Interviewer: What surface does the binder cover on this target, a PhoU domain-containing protein from Bacillaceae?

Designer: A mostly helical face, with a hydrophobic patch beside several acidic side chains. The binder is a nanobody, and all three of its CDR loops reach that face.

Interviewer: The target sequence, possibly one domain of the protein, is: MQGEEKLIKALYLCGEDCSSTAIEAFAAANAGEIELAHKKLKEADDSYNCGRAIQLSIIKDTDGKGYREKVLAENYLLLAMNMNNMVREYVRSL

And the starting nanobody is: QVQLVESGGGLVQAGGSLRLSCAASGSSSTSHAIGWYRQAPGKQRELVAAIVTNKSTLYADSVKGRFTLSRDNAKNTVYLQMNSLKPEDTAVYYCNVDFGLNYWGQGTQVTVSS

The predicted pose of the binder on its target:
Amino acid sequence: MQGEEKLIKALYLCGEDCSSTAIEAFAAANAGEIELAHKKLKEADDSYNCGRAIQLSIIKDTDGKGYREKVLAENYLLLAMNMNNMVREYVRSL
Amino acid sequence: QVQLVESGGGLVQAGGSLRLSCAASGSSSTSHAIGWYRQAPGKQRELVAAIVTNKSTLYADSVKGRFTLSRDNAKNTVYLQMNSLKPEDTAVYYCNVDFGLNYWGQGTQVTVSS
């Protein structure tokens, strides 16, 4: 169904945007732009939280056709948050 | 909780334009995917467009190139600019978060006459 495909794509986008924004925060911190780094970390948090909310929207649908893609998207989101957490700790250490 | 109010529907001739507004209120509105959905008589509600993050927007294939979604963060409002409207776009349009996580409101009627 188109709706399920769009939800899975939205999960990937949340993970991609979380990861890319965390990388921007890391770069900002290395350039001495600490306020920008914190702003980017918050934006990355927002992207992750959107993904978590979308996961809750999917929990009722256990249709097997999109199962593998859904699991991959959910793992991608988890890895993105782990990256964001590592960048957050790096910024705090400065 | 995010609370949403839709507006901007109306009657328009084919080829015309309308802009729908979705005013959001409540904490954490920036951490939610906000989008537009539509339901034509006898059909299932479908996604039209959604701002997923501040970097990513999704569109239904049927509206790509004709509809543009934008956000005014100062006003906490999401706009759907609908251009080159077709009779097939006739539906009740709804605003919601996180792909339907909130209650559905009454929506706003868009009618495109040939």

How should we read the results?

Designer: The structures are computed, as is the interface assessment behind every effect; nothing is measured. Numbering is sequential along each chain, without an antibody scheme. Each variant changes the nanobody and is compared with the reference, the best design so far.

Interviewer: What happens with Ser56 to Val, Leu58 to Gly and Phe99 to His?

Designer: That variant scores far below the start, with no reliable pose. In CDR2, Ser56 originally hydrogen-bonds to the target's Asp17, and Leu58 lies against its Lys9, Ala10 and Leu13. In CDR3, Phe99 covers the target's Leu7, Ala10 and Ile54. Losing a hydroxyl and hydrophobic surface together could explain it.

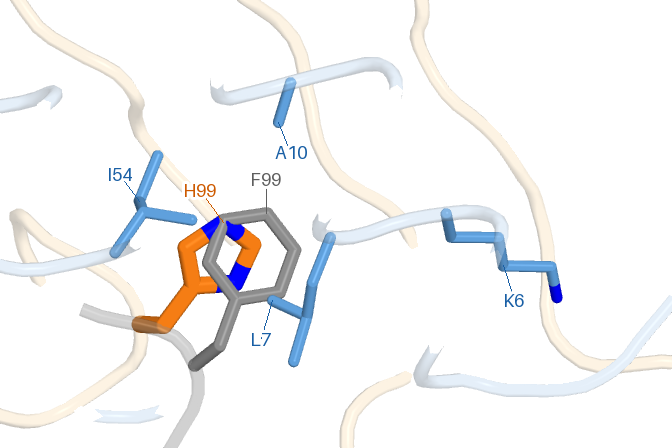
Phe99 to His near the target's Leu7, Ala10 and Ile54, with the old side chain gray, the new one orange and target residues blue. Dashes in these pictures mark polar contacts in a single prediction; the text counts only contacts that most of the models share.

Interviewer: And Phe99 to Met alone?

Designer: It is predicted to improve binding, and becomes the reference. Methionine keeps the ring's contacts and adds the target's Lys6, perhaps because a flexible hydrophobic chain fits the patch more closely. The binder's Leu101 also reaches the target's Ser57, although Asp98 loses its backbone hydrogen bond there and Ser31 loosens against the target's Asp46.

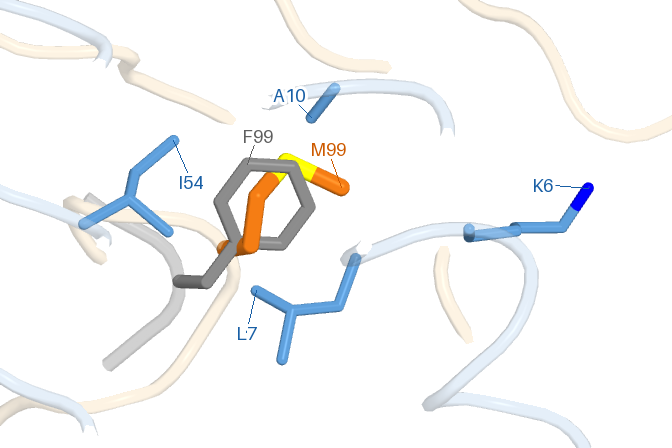
Phe99 to Met beside the target's Lys6, Leu7, Ala10 and Ile54.

Interviewer: How about Ser31 to Lys, Val52 to Ile and Asp98 to Gly?

Designer: Together they are expected to hurt. Lys31 in CDR1 only grazes the target's Asp46, and Ile52 in CDR2 meets the same residues as valine. Gly98 gives up aspartate's packing against the target's Ala53 and Ile54, a plausible cost, while Met99 slips off its Lys6.

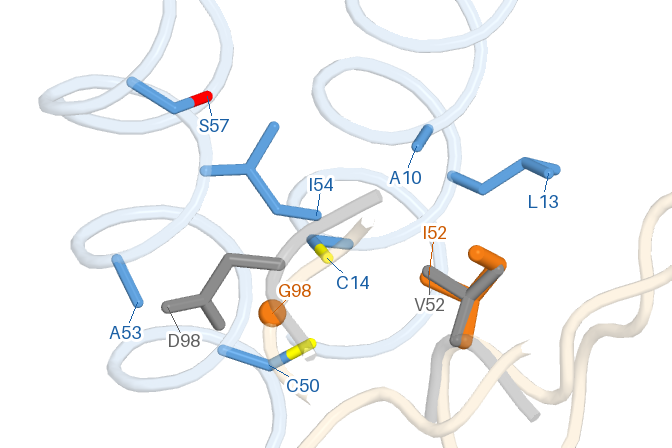
Val52 to Ile and Asp98 to Gly, with the target's Ala10, Leu13, Ala53 and Ile54.

Interviewer: What about Ala33 to Arg with Asn54 to Arg?

Designer: The pair is predicted to weaken binding greatly. Arg33 in CDR1 reaches the target's Cys50, but Arg54 in CDR2 merely rests against its Glu43, where asparagine makes a hydrogen bond. The binder's Thr30 also loses its hydrogen bond to the target's Asp46, suggesting that the long side chains displace their neighbors.

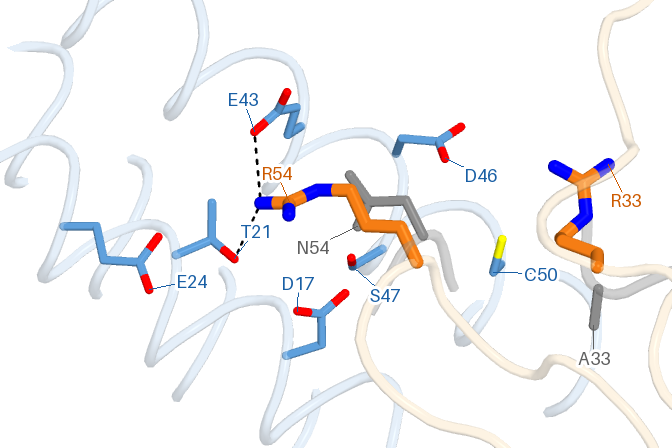
Ala33 to Arg and Asn54 to Arg near the target's Glu43, Asp46 and Cys50.

Interviewer: Suppose Asn54 to Arg comes with Lys55 to Leu and Asp98 to Leu?

Designer: This scores far below the reference, and its placement is uncertain. Lys55 in CDR2 normally hydrogen-bonds to the target's Ser20 and Thr21 and forms a salt bridge with its Glu24. Leucine can do neither, though the other changes may share the blame.

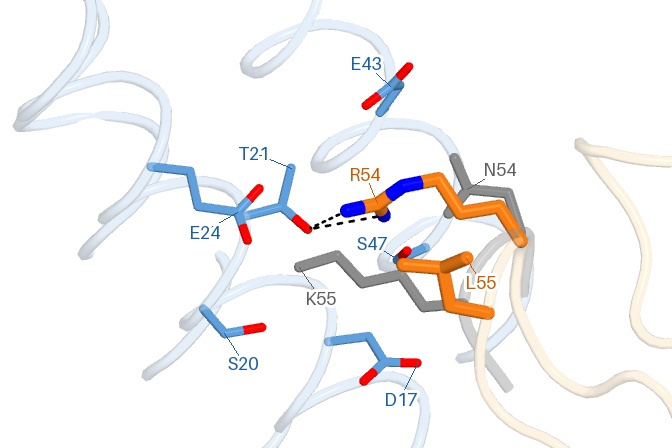
Asn54 to Arg and Lys55 to Leu near the target's Ser20, Thr21, Glu24 and Glu43.

Interviewer: What does Leu101 to Phe do?

Designer: It scores about level with the reference, which stays. This CDR3 position keeps touching the target's Ser57 and the ring adds its Leu7, but the extra contact brings no evident benefit.

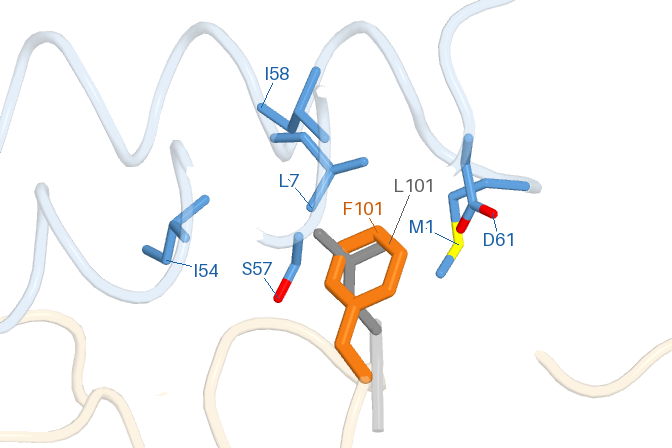
Leu101 to Phe beside the target's Leu7 and Ser57.

Interviewer: And Ser31 to Tyr, Leu58 to Ile and Asp98 to Leu?

Designer: They are expected to hurt badly. Tyr31 hardly reaches the target, Ile58 loosens leucine's hold on its Lys9 and Leu13, and Leu98 trades its Ala53 and Ile54 for Leu7. The binder's Thr30 loses its hydrogen bond and Met99 loses some packing, so the fit seems widely disturbed.

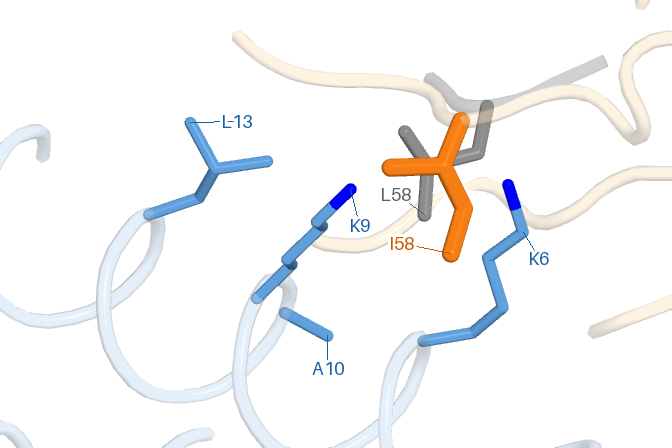
Leu58 to Ile near the target's Lys6, Lys9, Ala10 and Leu13.

Interviewer: How do Thr30 to Leu, Ser56 to Trp and Leu58 to Phe fare?

Designer: Far below the reference, with no dependable model of the complex. Two changes remove hydroxyls that bond to the target's Asp46 and Asp17, and all three add bulk. Hydrophobic groups would be poor partners for those carboxylates.

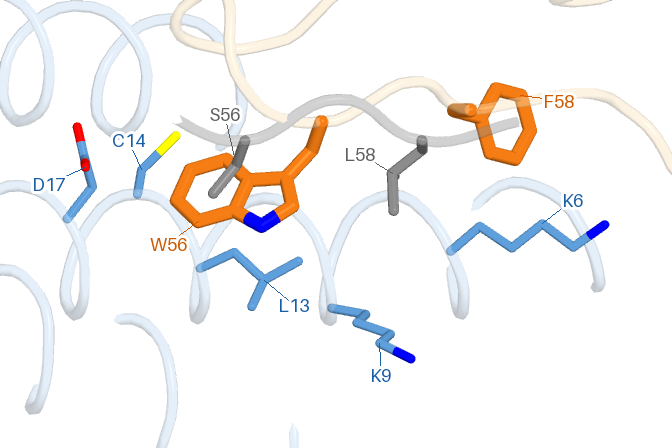
Ser56 to Trp and Leu58 to Phe near the target's Lys9, Leu13 and Asp17.

Interviewer: What of Lys55 to His with Leu101 to Glu?

Designer: Binding is predicted to be much weaker. His55 still rests on the target's Asp17 but loses the bonds to its Ser20, Thr21 and Glu24, probably being too short and mostly uncharged. Glu101 leaves the target's Ser57 and finds no lasting partner.

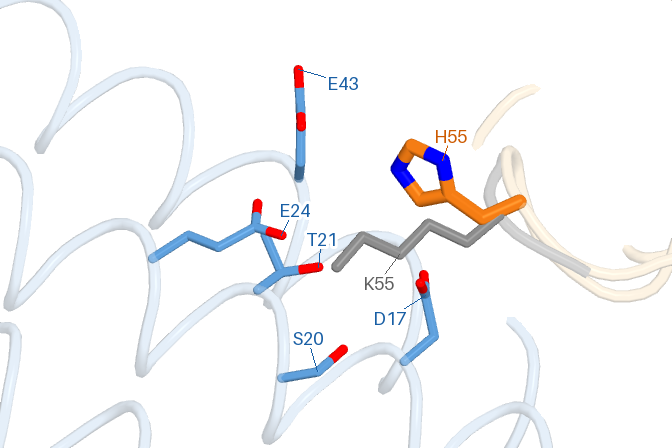
Lys55 to His near the target's Asp17, Ser20, Thr21 and Glu24.

Interviewer: And Lys55 to Thr with Ser56 to Lys?

Designer: That variant scores far lower and has no trustworthy pose. Threonine is unlikely to reach the target's Glu24, and a lysine at 56 may be too long to replace serine's close hydrogen bond with its Asp17.

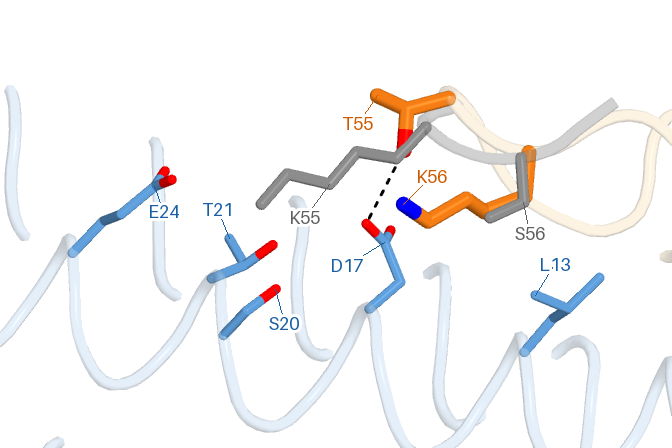
Lys55 to Thr and Ser56 to Lys near the target's Leu13, Asp17 and Glu24.

Interviewer: What about Thr53 to Ser and Asn54 to Asp?

Designer: These are predicted to impair binding severely. Ser53 keeps threonine's hydrogen bond to the target's Asp17 but, lacking the methyl, loses packing on its Cys14 and Ser47. Asp54 puts a negative charge beside the target's Glu43, likely turning a hydrogen bond into repulsion.

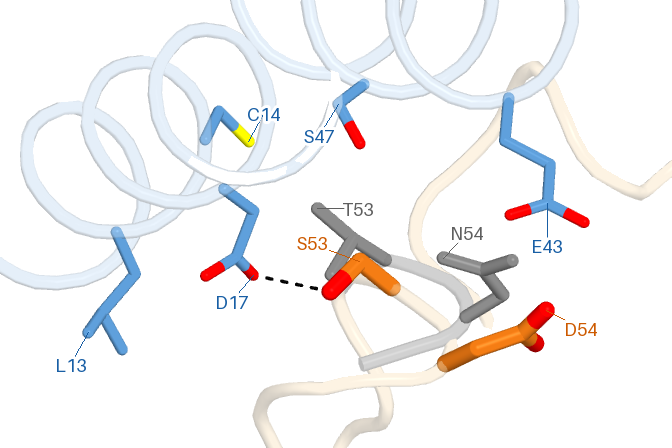
Thr53 to Ser and Asn54 to Asp near the target's Cys14, Asp17, Glu43 and Ser47.

Interviewer: How does Lys55 to Arg with Leu101 to Asp compare?

Designer: It scores above the reference and replaces it. Arg55 no longer bonds to the target's Ser20, but keeps Thr21 and forms salt bridges with both Glu24 and Glu43, despite the like-charged Lys40 nearby. Asp101 makes no stable contact, so the broad guanidinium group is the likelier cause, though it isn't isolated. The binder's Asp98 also regains its backbone bond, and Ser31 and Ala33 settle against the target.

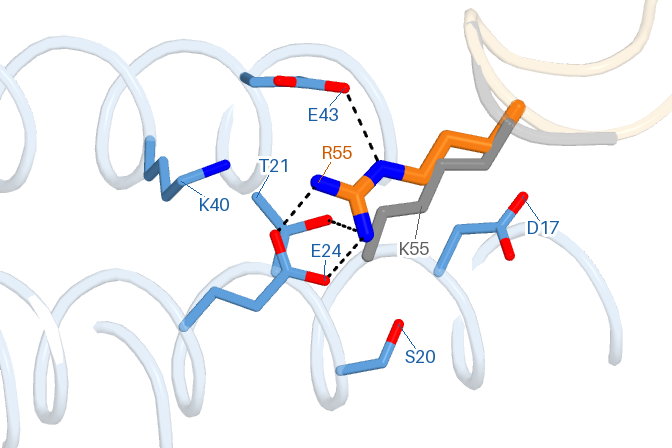
Lys55 to Arg among the target's Thr21, Glu24, Lys40 and Glu43.

Interviewer: What happens with Met99 to Tyr and Asn102 to Glu?

Designer: They are expected to hurt considerably. Tyr99 covers the hydrophobic patch but misses the target's Lys6, as phenylalanine does. Glu102 in CDR3 loses only a faint contact. In CDR1, Ser31 gains a hydrogen bond to the target's Asp46 but loses a backbone bond with Cys50, and Ala33 leaves the target's Ile54.

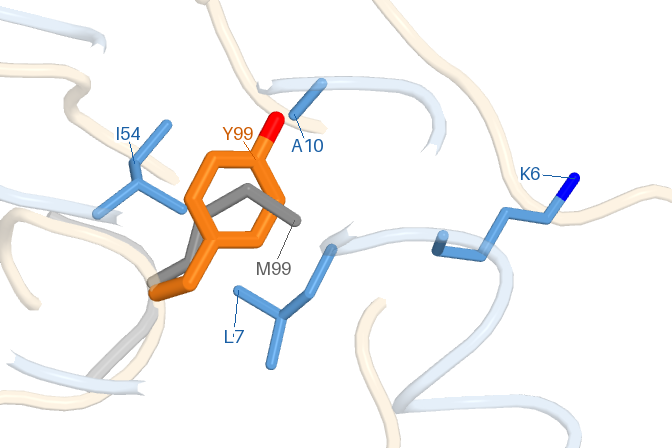
Met99 to Tyr beside the target's Lys6, Leu7, Ala10 and Ile54.

Interviewer: And Ser31 to Asp, Leu58 to Asp and Gly100 to Asp?

Designer: The trio scores far below the reference. Asp58 makes a salt bridge with the target's Lys9 but abandons its Ala10 and Leu13, while Asp31 sits close to the target's Asp46. Repulsion and lost hydrophobic packing probably outweigh the gains, which include Asp100 in CDR3 touching the target's Ser57.

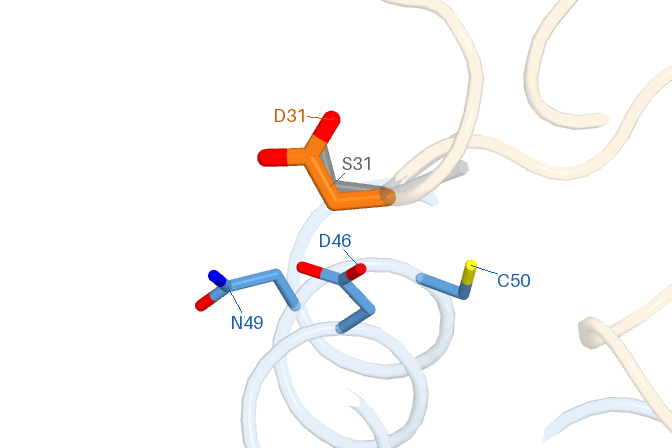
Ser31 to Asp near the target's Asp46, Asn49 and Cys50.

Interviewer: What about His32 to Tyr with Asp98 to Phe?

Designer: A large weakening of binding is predicted, and the pose is unresolved. His32 in CDR1 only brushes the target's Cys50 and Ala53, while Asp98 lies against that alanine and makes a backbone bond with its Ser57. Larger rings may not fit there.

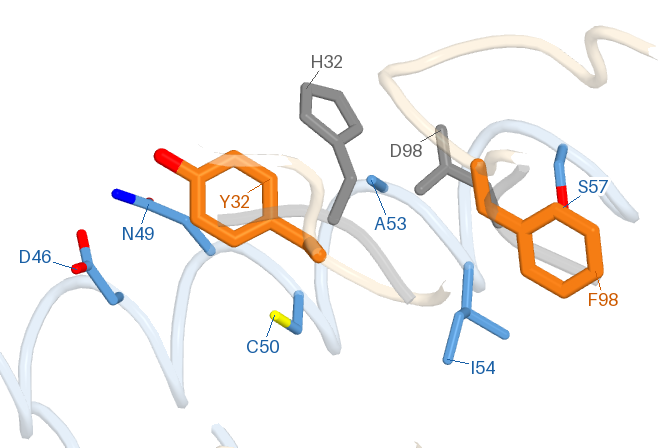
His32 to Tyr and Asp98 to Phe, laid onto the reference's pose, near the target's Cys50, Ala53 and Ser57.

Interviewer: How about Thr30 to Ser, Ala33 to Pro and Asn54 to Ser?

Designer: This is predicted to strengthen binding, and all three carry forward. Ser30 and Ser54 preserve the hydrogen bonds to the target's Asp46 and Glu43, and the binder's Ser31 now bonds to Asp46 too. Pro33 adds the target's Cys50 to alanine's contact with Ile54, and may also stiffen the loop.

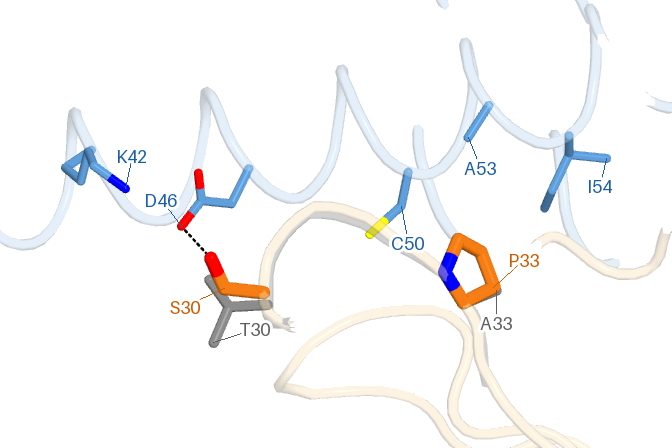
Thr30 to Ser and Ala33 to Pro near the target's Asp46, Cys50 and Ile54.

Interviewer: And Ser31 to Asn with Asp98 to Glu?

Designer: They score far below the new reference. Asn31 still hydrogen-bonds to the target's Asp46, now with added packing, and Glu98 retains aspartate's contacts. The contacts don't explain this drop.

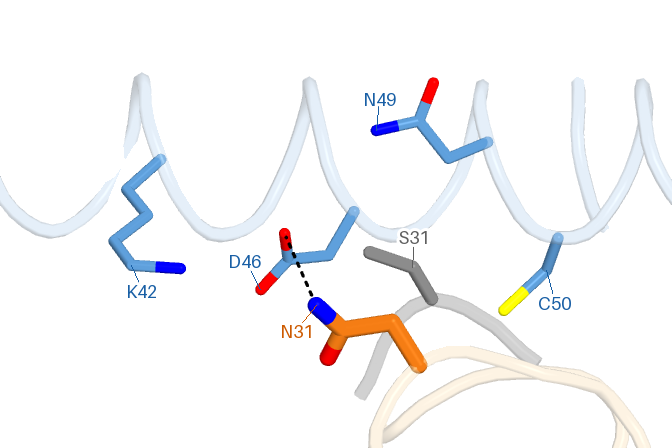
Ser31 to Asn near the target's Asp46, Asn49 and Cys50.

Interviewer: What does Pro33 to Thr do?

Designer: It is expected to hurt. Threonine only skims the target's Cys50 and Ile54, where proline sits firmly. Since this change stands alone, it supports a real contribution from proline's compact ring.

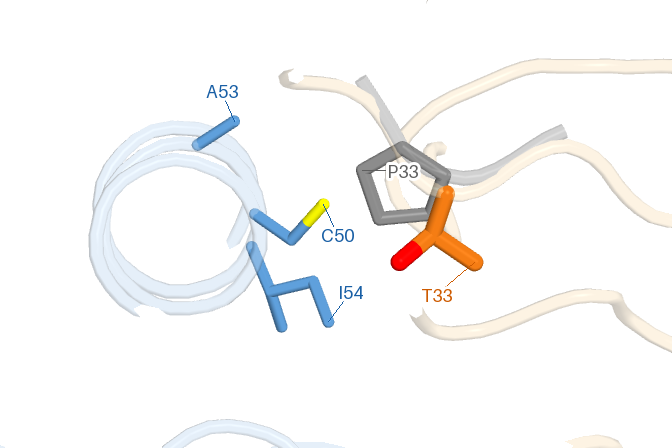
Pro33 to Thr near the target's Cys50, Ala53 and Ile54.

Interviewer: And Ser56 to Leu?

Designer: On its own it is predicted to impair binding sharply, leaving no convincing pose. Serine touches the target's Leu13 and hydrogen-bonds to its Asp17. Leucine cannot make that bond and needs more room, consistent with the poor showing of variants carrying valine, tryptophan or lysine here.

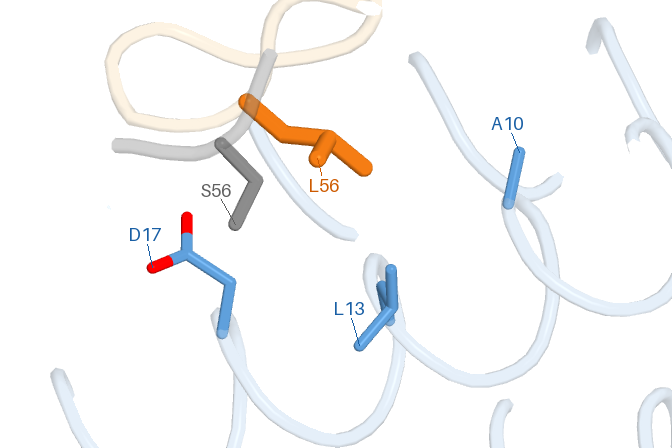
Ser56 to Leu near the target's Ala10, Leu13 and Asp17.

Interviewer: Which design comes out best overall?

Designer: The one carrying Thr30 to Ser, Ala33 to Pro, Asn54 to Ser, Lys55 to Arg, Phe99 to Met and Leu101 to Asp. It scores far above the start, with a confidently predicted interface. Its sequence is: QVQLVESGGGLVQAGGSLRLSCAASGSSSSSHPIGWYRQAPGKQRELVAAIVTSRSTLYADSVKGRFTLSRDNAKNTVYLQMNSLKPEDTAVYYCNVDMGDNYWGQGTQVTVSS

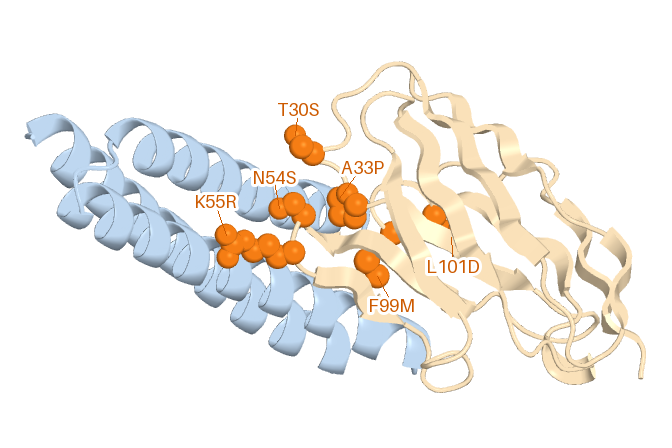
The whole final complex, target pale blue and binder pale orange, with side chains that differ from the start as orange spheres.

Interviewer: So what does this target want from a binder?

Designer: The predictions favor small hydrogen-bond donors facing its acids: the binder's Ser30 and Ser31 at Asp46, Ser54 at Glu43, and Thr53 and Ser56 at Asp17. Binder position 55 suits a long, positive side chain, with arginine spanning the target's Glu24 and Glu43.

For packing, they favor flexible Met99 over the target's Leu7, Ala10 and Ile54, compact Pro33 against its Cys50 and Ile54, and Leu58 across its Lys9, Ala10 and Leu13. Asp98 is worth keeping, since every variant replacing it scores lower, though always alongside other changes.

They argue against negative charges next to the target's Glu43 and Asp46, and against bulk in place of the small polar residues. The evidence is clearest at binder positions 33, 56 and 99, where single changes isolate the effect.